Interviewer: What chemical problem does this site pose?

Designer: It mixes charged and greasy side chains across helices and loops, so a binder must cover nonpolar surface without stranding charges. The target is a zinc finger domain-containing protein from Mycobacteriaceae. Nothing here is measured: structures and binding effects alike are model predictions.

Interviewer: The target sequence is: MRDWTGTTVQREALTVGCPHCRAPAGELCVNAGKPLQAFPAHEIRIRTARQAQPPQPTPENPQEAK

The starting antibody Fv is: VH: QVQLQESGPGLVKPSETLSLTCTVSGGSVSSSYYYWGWIRQPPGKGLEWIGSILSSGTTYYNPSLKSRVTISVDTSKNQFSLKMNSMTAADTAVYYCARGEYYYYGGSYYYGVGYFDYWGQGTLVTVSS VL: QSALTQPPSVSGAPGQRVAISCTGSSANLEDYGYVHWYQQLPRTAPKLLIYGDDKRPSGVPDRFSGSQSGTSASLVITGLQPEDEADYFCQSLEFYEFYRVFGTGTKVTVL

Here is the predicted structure of the unmutated complex.
């Protein structure tokens, strides 16, 4: 099982509360009272966090981004 | 013993709509344990996911194809289908249907961890005038 | 719009070890879901080989193994056999739109 701790997707998800499990901002998602372990957060929480953040600048030249 | 079989035309004219059907046997298309997908492969090239349909009826589509793709289920025939509008020569490919399995852990199903565990044999669709 | 990047080809003699990398781009796939691997023998449909980074379905020999570290995943074949000559594709998830992303594919040649 992968450890999602410290991943960008998990950190972004933690900036908002979860619409699915109602975990507050800063706290991990739960399922039936147990921590969600197989995934960084519920799908709706990940999507909600993305919509609440400013867009990241996209490199104009993909070669320069690497 | 689940089996998937694609059916539909092998030749489509440019600008026309492709319609493919996948018949599921040895299992139920309405099972809540699985989702159903379409993947294509141009000759000699890689795999491209087209889209998936969940037992709930929710669909997910490849963003580059979303404007011209529709996936649907016919539970009475135990089938799911692909329609793709505005076909061009670039859409010539082998089209596969596949069964997806949710990852179940800690009382939850995870669509985002899912993979395709059974594939049809594929059907070649050529787009030619 | 990123695919997972794989080397176009790798080769080895029978009995040797080969490894296939699967790497996301820094822009779109820095964080991607669990990685799955498919084997495609010539003129056949893909077959699930590894799922969830490192798990083998029933019937897949243990000479096939998967791993993941950082932004990269790897498929390793030990004890290479002639029937392993095939194309290999990784597949993962893009987290924000939840679409499936396949790798570019690797042809394994047995010398």
């Amino acid at each position: 099982m992968r450890d999602w701790t410290g991943t960008t997707v998990q950190r972004e998800a933690l900036t908002v509360g979860c619409p699915h499990c109602r975990a507050p901002a800063g706290e991990l998602c739960v399922n039936a009272g147990k921590p969600l372990q197989a995934f960084p957060a519920h799908e709706i929480r990940i999507r909600t966090a993305r919509q609440a953040q400013p867009p990241q600048p996209t490199p104009e030249n993909p070669q320069e981004a690497k | 013993q689940v089996q998937l079989q694609e059916s539909g035309p092998g030749l489509v004219k440019p600008s026309e709509t492709l319609s493919l059907t996948c018949t599921v046997s040895g299992g139920s298309v309405s099972s809540s344990y699985y989702y159903w997908g379409w993947i294509r492969q141009p000759p000699g090239k890689g795999l491209e996911w087209i889209g998936s349909i969940l037992s709930s009826g929710t669909t997910y589509y490849n963003p580059s194809l979303k404007s011209r793709v529709t996936i649907s289920v016919d539970t009475s025939k135990n089938q799911f289908s692909l329609k793709m509008n505005s076909m061009t020569a670039a859409d010539t490919a082998v089209y596969y249907c596949a069964r997806g399995e949710y990852y179940y852990y800690g009382g939850s199903y995870y669509y985002g961890v899912g993979y395709f565990d059974y594939w049809g044999q594929g059907t070649l669709v050529t787009v030619s005038s | 719009q990123s695919a997972l990047t794989q080397p176009p080809s790798v080769s080895g003699a029978p009995g040797q070890r080969v490894a296939i990398s699967c790497t996301g781009s820094s822009a779109n796939l820095e964080d991607y879901g669990y990685v799955h691997w498919y084997q495609q023998l010539p003129r056949t449909a893909p077959k699930l080989l590894i799922y969830g980074d490192d798990k083998r379905p029933s019937g897949v020999p243990d000479r096939f193994s998967g791993s993941q570290s950082g932004t990269s995943a790897s498929l390793v074949i030990t004890g290479l056999q002639p029937e392993d000559e095939a194309d290999y594709f990784c597949q993962s998830l893009e987290f924000y739109e939840f679409y499936r992303v396949f790798g570019t594919g690797t042809k394994v040649t047995v010398l």

How do we tell their residues apart?

Designer: H: and L: mark the antibody's heavy and light chains, each numbered sequentially, and target residues have no prefix. Each mutant is built on and compared with the incumbent, the best design so far. That is initially the starting Fv, which the model cannot place reliably on the target.

Interviewer: What does L:Y34F do in CDR-L1?

Designer: It is predicted to diminish binding. The ring loses its hydroxyl, but neither version docks convincingly, so no contact explains the drop.

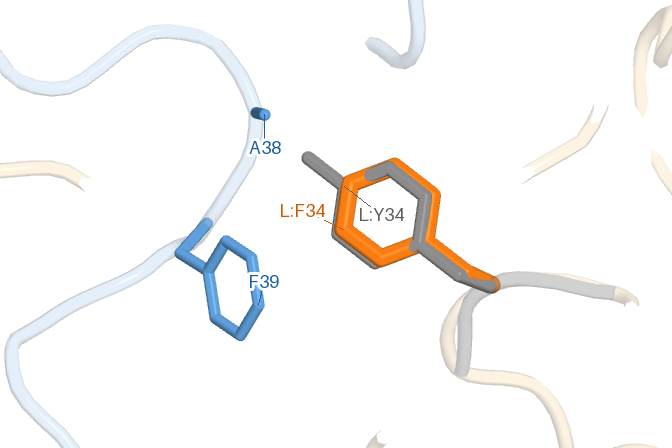
L:Y34F near target A38 and F39, with the old binder overlaid on the new pose, the old side chain gray, the new orange and target residues blue. Only one of the repeated predictions is pictured each time, with dashes for its possible hydrogen bonds; the description keeps to bonds found in a majority of the models.

Interviewer: And H:Y105E+H:G112P+L:F95L+L:E97D, across both CDR3 loops?

Designer: Together they are expected to diminish binding. Two aromatic rings go, a flexible glycine becomes proline and an acid shortens. Placement stays uncertain, and no single replacement can be blamed.

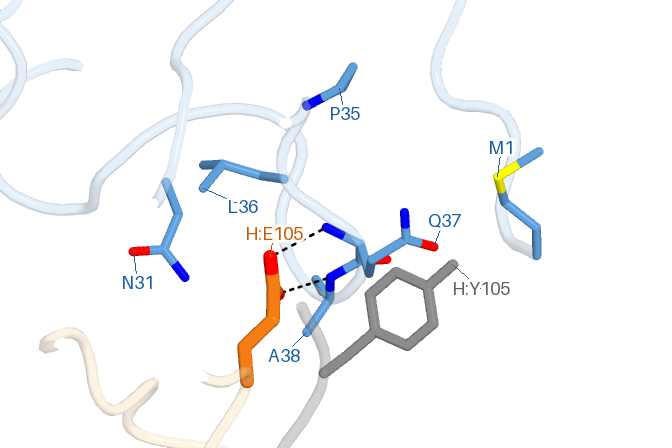
H:Y105E with target M1, N31 and P35 through A38.

Interviewer: What about H:Y105W alone?

Designer: Predicted binding is essentially unchanged. This CDR-H3 position stays aromatic with a larger ring system, the pose remains unresolved, and the incumbent stays.

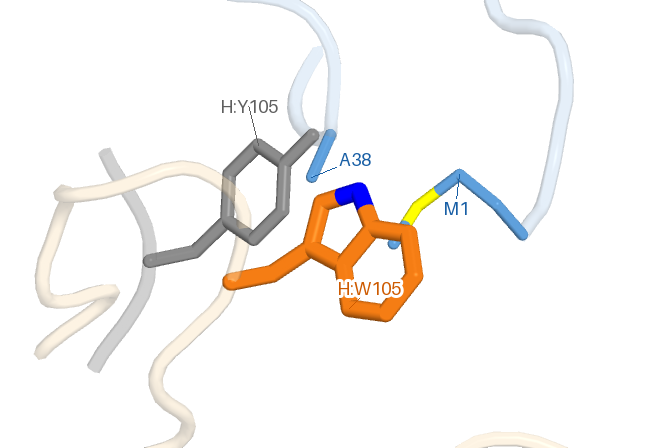
H:Y105W near target M1 and A38, with the old binder overlaid on the new pose.

Interviewer: How does H:Y105N+H:G106L+L:Y32E+L:E97Q fare?

Designer: The set is predicted to diminish binding. It swaps tyrosines in CDR-H3 and CDR-L1 for polar groups, adds bulk at a glycine and neutralizes a CDR-L3 acid. Without a dependable pose, the cause is unclear.

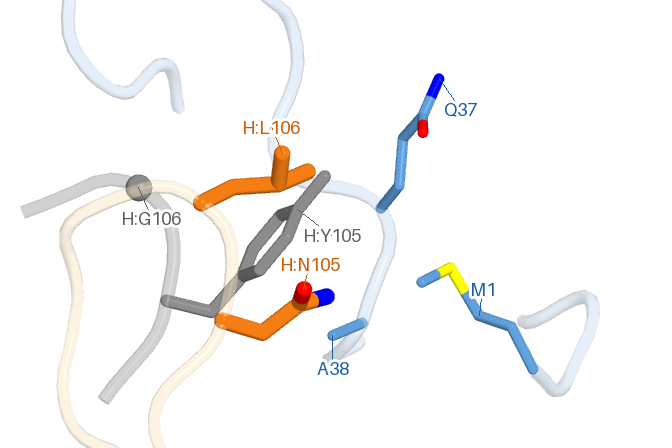
H:Y105N+H:G106L near target M1, Q37 and A38, with the old binder overlaid on the new pose.

Interviewer: What happens with H:Y111M?

Designer: It leaves predicted binding about level. A flexible nonpolar chain replaces a CDR-H3 ring, the antibody still finds no clear seat, and the replacement is not kept.

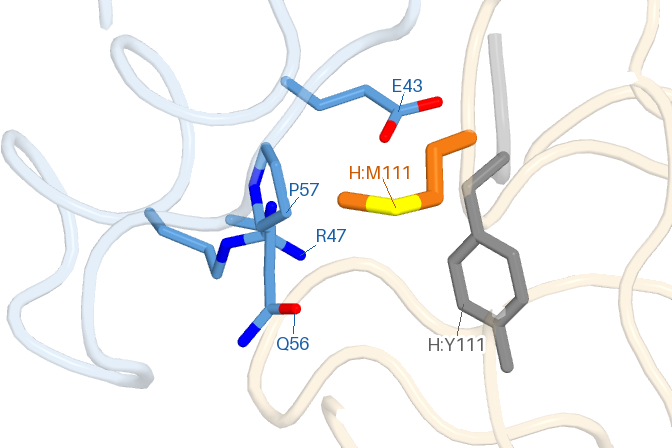
H:Y111M near target E43, R47, Q56 and P57, with the old binder overlaid on the new pose.

Interviewer: And H:Y111I+L:Y32F+L:D53Y+L:Y96R?

Designer: That combination is computed to diminish binding. Losing a CDR-L2 acid and gaining a CDR-L3 arginine makes the antibody more positive, which might suit an arginine-bearing site poorly, but there are no reliable contacts to check.

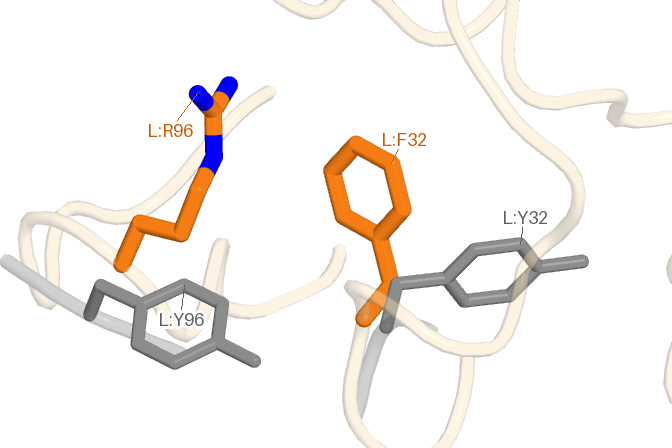
L:Y96R+L:Y32F, with the old binder overlaid on the new pose and no target residue close enough to draw.

Interviewer: What comes of H:Y104N+H:G107D+H:V113S+L:E97D?

Designer: It is predicted to boost binding greatly, and becomes the incumbent. A defined pose now appears. In CDR-H3, H:N104 and H:D107 make backbone hydrogen bonds with N31, while H:S113 grazes E43. L:D97 has no consistent partner. A more polar CDR-H3 may settle more readily against the target, but the replacements arrive together, so none can claim the credit.

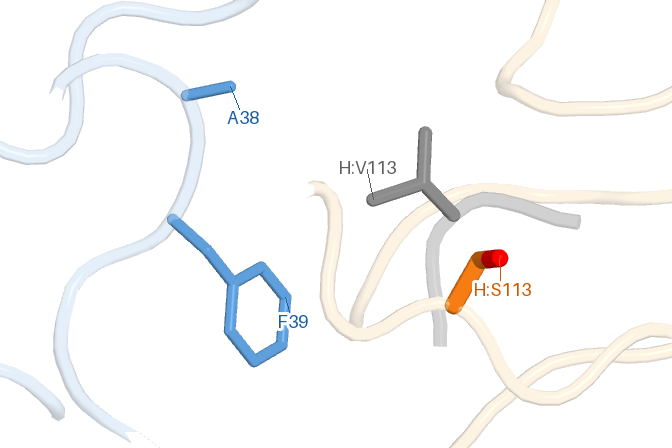
H:V113S with target A38 and F39.

Interviewer: On that background, what does L:F95Y do?

Designer: The model expects it to diminish binding. In CDR-L3, L:F95 nestles against W4, V9, F39 and I46. Tyrosine keeps most of these but trades F39 for P40. Elsewhere H:Y103 picks up F39, while H:Y110 leaves L36 and framework L:Q68 loses its hydrogen bond to R2. A hydroxyl probably fits poorly in such greasy surroundings.

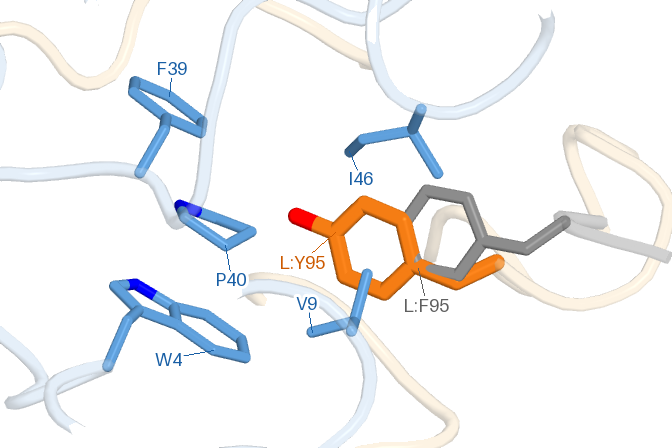
L:F95Y with target W4, V9, F39, P40 and I46.

Interviewer: What about L:F98L, in the same loop?

Designer: This one is predicted to boost binding, and is carried forward in the new incumbent. Phenylalanine lies against helical E43, I46 and R47, and leucine keeps just I46 and R47. H:Y60 of CDR-H2 now rests on E43 and hydrogen-bonds to the I44 backbone, and L:F95 adds P40, though the L:Q68 bond to R2 goes. Leucine seems to make room for H:Y60 while still reaching I46.

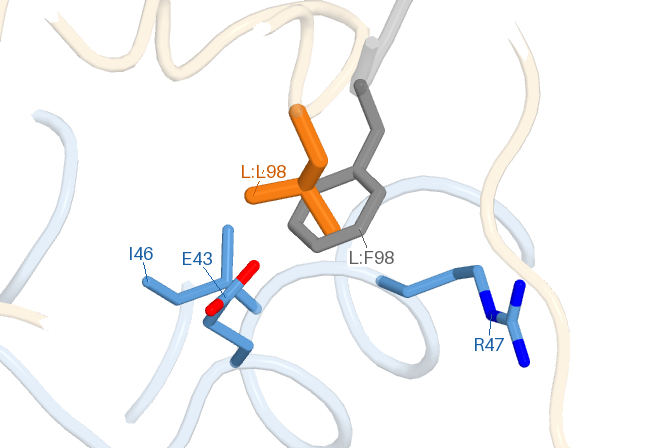
L:F98L with target E43, I46 and R47.

Interviewer: How about H:G112Y+H:S113D+L:F95L+L:R100V?

Designer: They are expected to diminish binding sharply, and the pose is no longer reliable. In the incumbent, H:G112 skims F39, L:F95 fills the nonpolar patch, and E43 takes a hydrogen bond from H:S113 and a salt bridge from L:R100. The mutant removes that positive partner, puts an acid near E43, shrinks the side chain in the patch and adds bulk beside F39. Any of these could contribute.

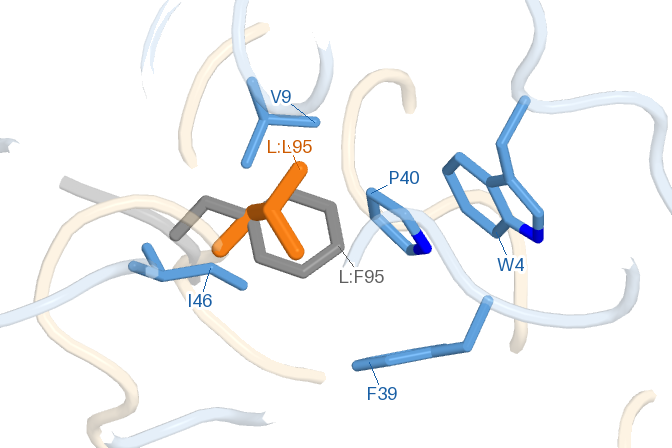
L:F95L near target W4, V9, F39, P40 and I46, with the mutant overlaid on the earlier design's pose.

Interviewer: What if L:L98V shortens that side chain further?

Designer: Valine is predicted to diminish binding greatly. It keeps R47 but loses I46, and the antibody shifts. H:T59 loses its backbone hydrogen bond with R47, and H:Y60 lets go of E43 and I44. New contacts from H:Y105 to M1 and A38, and from H:D107 to N31, apparently cannot compensate. The position seems to need intermediate size: phenylalanine crowds, and valine falls short.

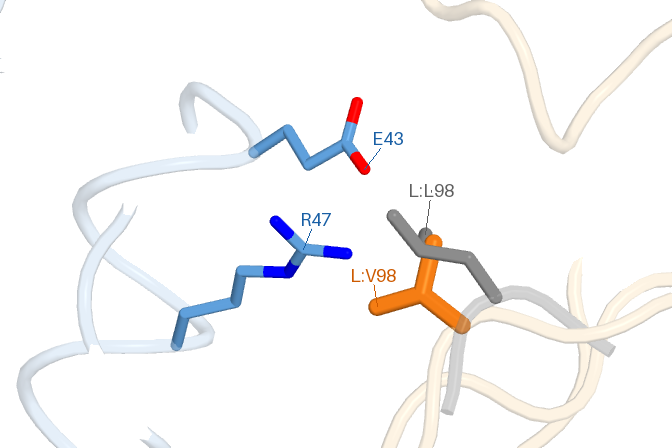
L:L98V near target E43 and R47, with the old binder overlaid on the new pose.

Interviewer: Back in CDR-L1, what does L:Y34W give?

Designer: It is computed to diminish binding. L:Y34 sits against R2, W4, A38 and F39, hydrogen-bonding to W4 and the A38 backbone. Tryptophan reaches M1 but gives up A38 and those bonds. L:Y32 gains a backbone bond with W4, while H:Y103 leaves H42. Phenylalanine also fares worse here, albeit on the unplaced starting design, so the tyrosine hydroxyl probably matters.

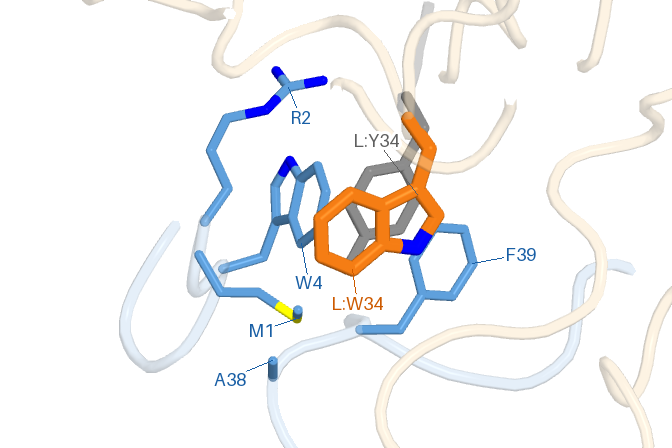
L:Y34W with target M1, R2, W4, A38 and F39.

Interviewer: And L:L29F+L:E30D+L:G33D+L:D53R?

Designer: These are predicted to diminish binding severely, leaving no trustworthy pose. Beforehand, L:E30 touches T7 and hydrogen-bonds to the side chain and backbone of T8. R2 is brushed by L:L29, shares a backbone hydrogen bond with L:G33 and forms a salt bridge with L:D53. Reversing that charge could repel R2, and a shorter acid might miss T8, but the effects cannot be separated.

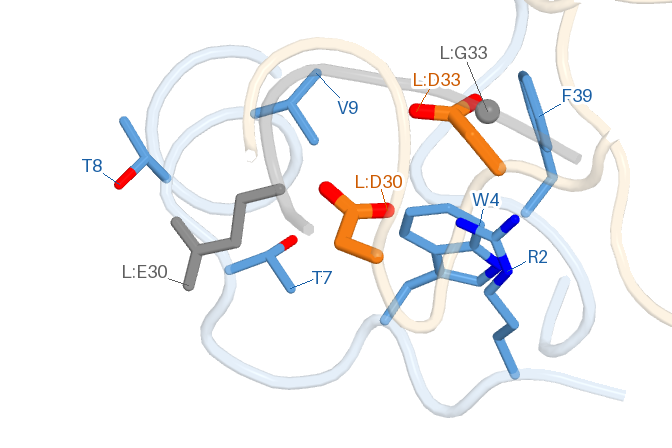
L:E30D+L:G33D near target R2, W4, T7, T8, V9 and F39, with the mutant overlaid on the earlier design's pose.

Interviewer: What is the effect of H:Y60R?

Designer: Arginine is expected to diminish binding steeply. The tyrosine lies against E43 and R47 and bonds to the I44 backbone, whereas its replacement puts a positive charge beside R47. The pose moves, and H:T59, H:Y103 and H:Y109 lose R47, H42 and M1 respectively, though H:Y105 gains A38. Repulsion and the missing ring probably both count.

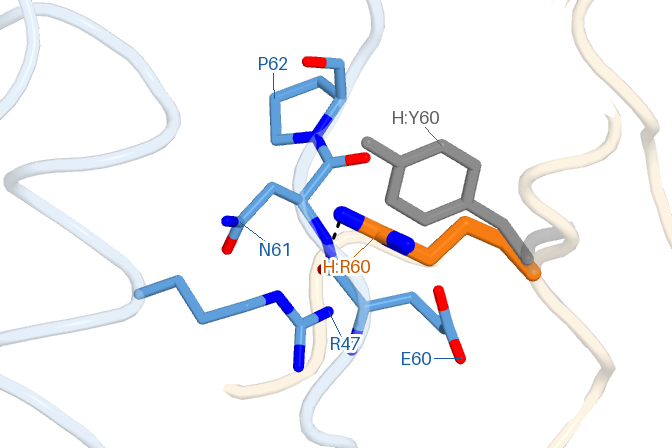
H:Y60R near target R47, E60, N61 and P62, with the old binder overlaid on the new pose.

Interviewer: And H:S113Y?

Designer: It is predicted to diminish binding. Serine's hydrogen bond to E43 gives way to a ring against F39. H:Y111 gains L36, but H:Y60 loses its I44 bond, H:Y103 leaves H42 and H:Y109 leaves M1. The extra bulk appears to unsettle the surrounding interface.

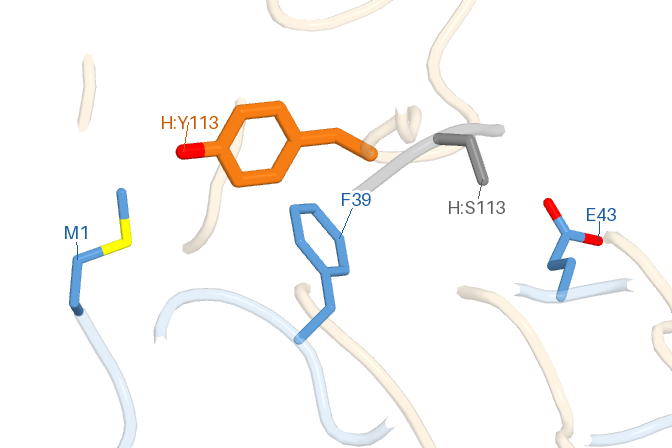
H:S113Y with target M1, F39 and E43.

Interviewer: Which design comes out best overall?

Designer: The one carrying H:Y104N+H:G107D+H:V113S+L:E97D+L:F98L. It is predicted to boost binding greatly over the start, although its modelled interface is only moderately certain.

Its sequence is: VH: QVQLQESGPGLVKPSETLSLTCTVSGGSVSSSYYYWGWIRQPPGKGLEWIGSILSSGTTYYNPSLKSRVTISVDTSKNQFSLKMNSMTAADTAVYYCARGEYYNYGDSYYYGSGYFDYWGQGTLVTVSS VL: QSALTQPPSVSGAPGQRVAISCTGSSANLEDYGYVHWYQQLPRTAPKLLIYGDDKRPSGVPDRFSGSQSGTSASLVITGLQPEDEADYFCQSLEFYDLYRVFGTGTKVTVL

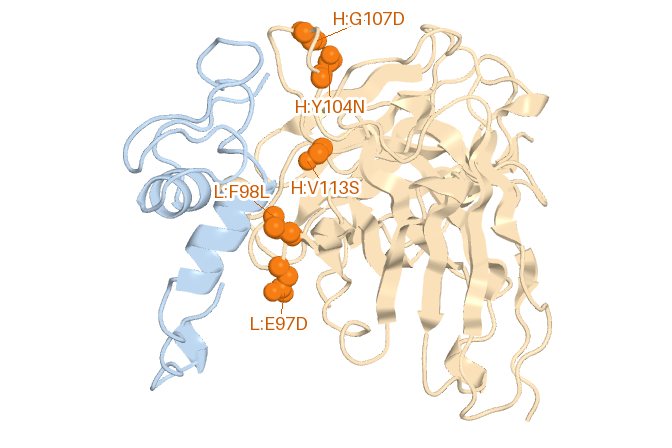
The whole final complex, with the target pale blue, the binder pale orange and side chains that differ from the start as orange spheres.

Interviewer: So what does this target want from a binder?

Designer: The predictions favor phenylalanine at L:95 for the nonpolar patch of W4, V9, F39, P40 and I46, with tyrosine at L:34 to hydrogen-bond along its edge. Against the helix, they favor medium-sized leucine at L:98, tyrosine at H:60 and a small hydrogen-bond donor at H:113 for E43.

The modelled interface also pairs L:R100 with E43, L:D53 with R2, L:E30 with T8 and L:Y96 with R50, while H:Y103, H:Y109 and H:Y110 cover the target's loops. None of those positions is varied alone, so their individual worth is less certain.

The predictions argue against a hydroxyl at L:95, a larger or smaller side chain at L:98, losing the L:Y34 hydroxyl, bulk at H:113 and positive charge beside R47. More tentatively, they disfavor placing like charges next to R2 or E43.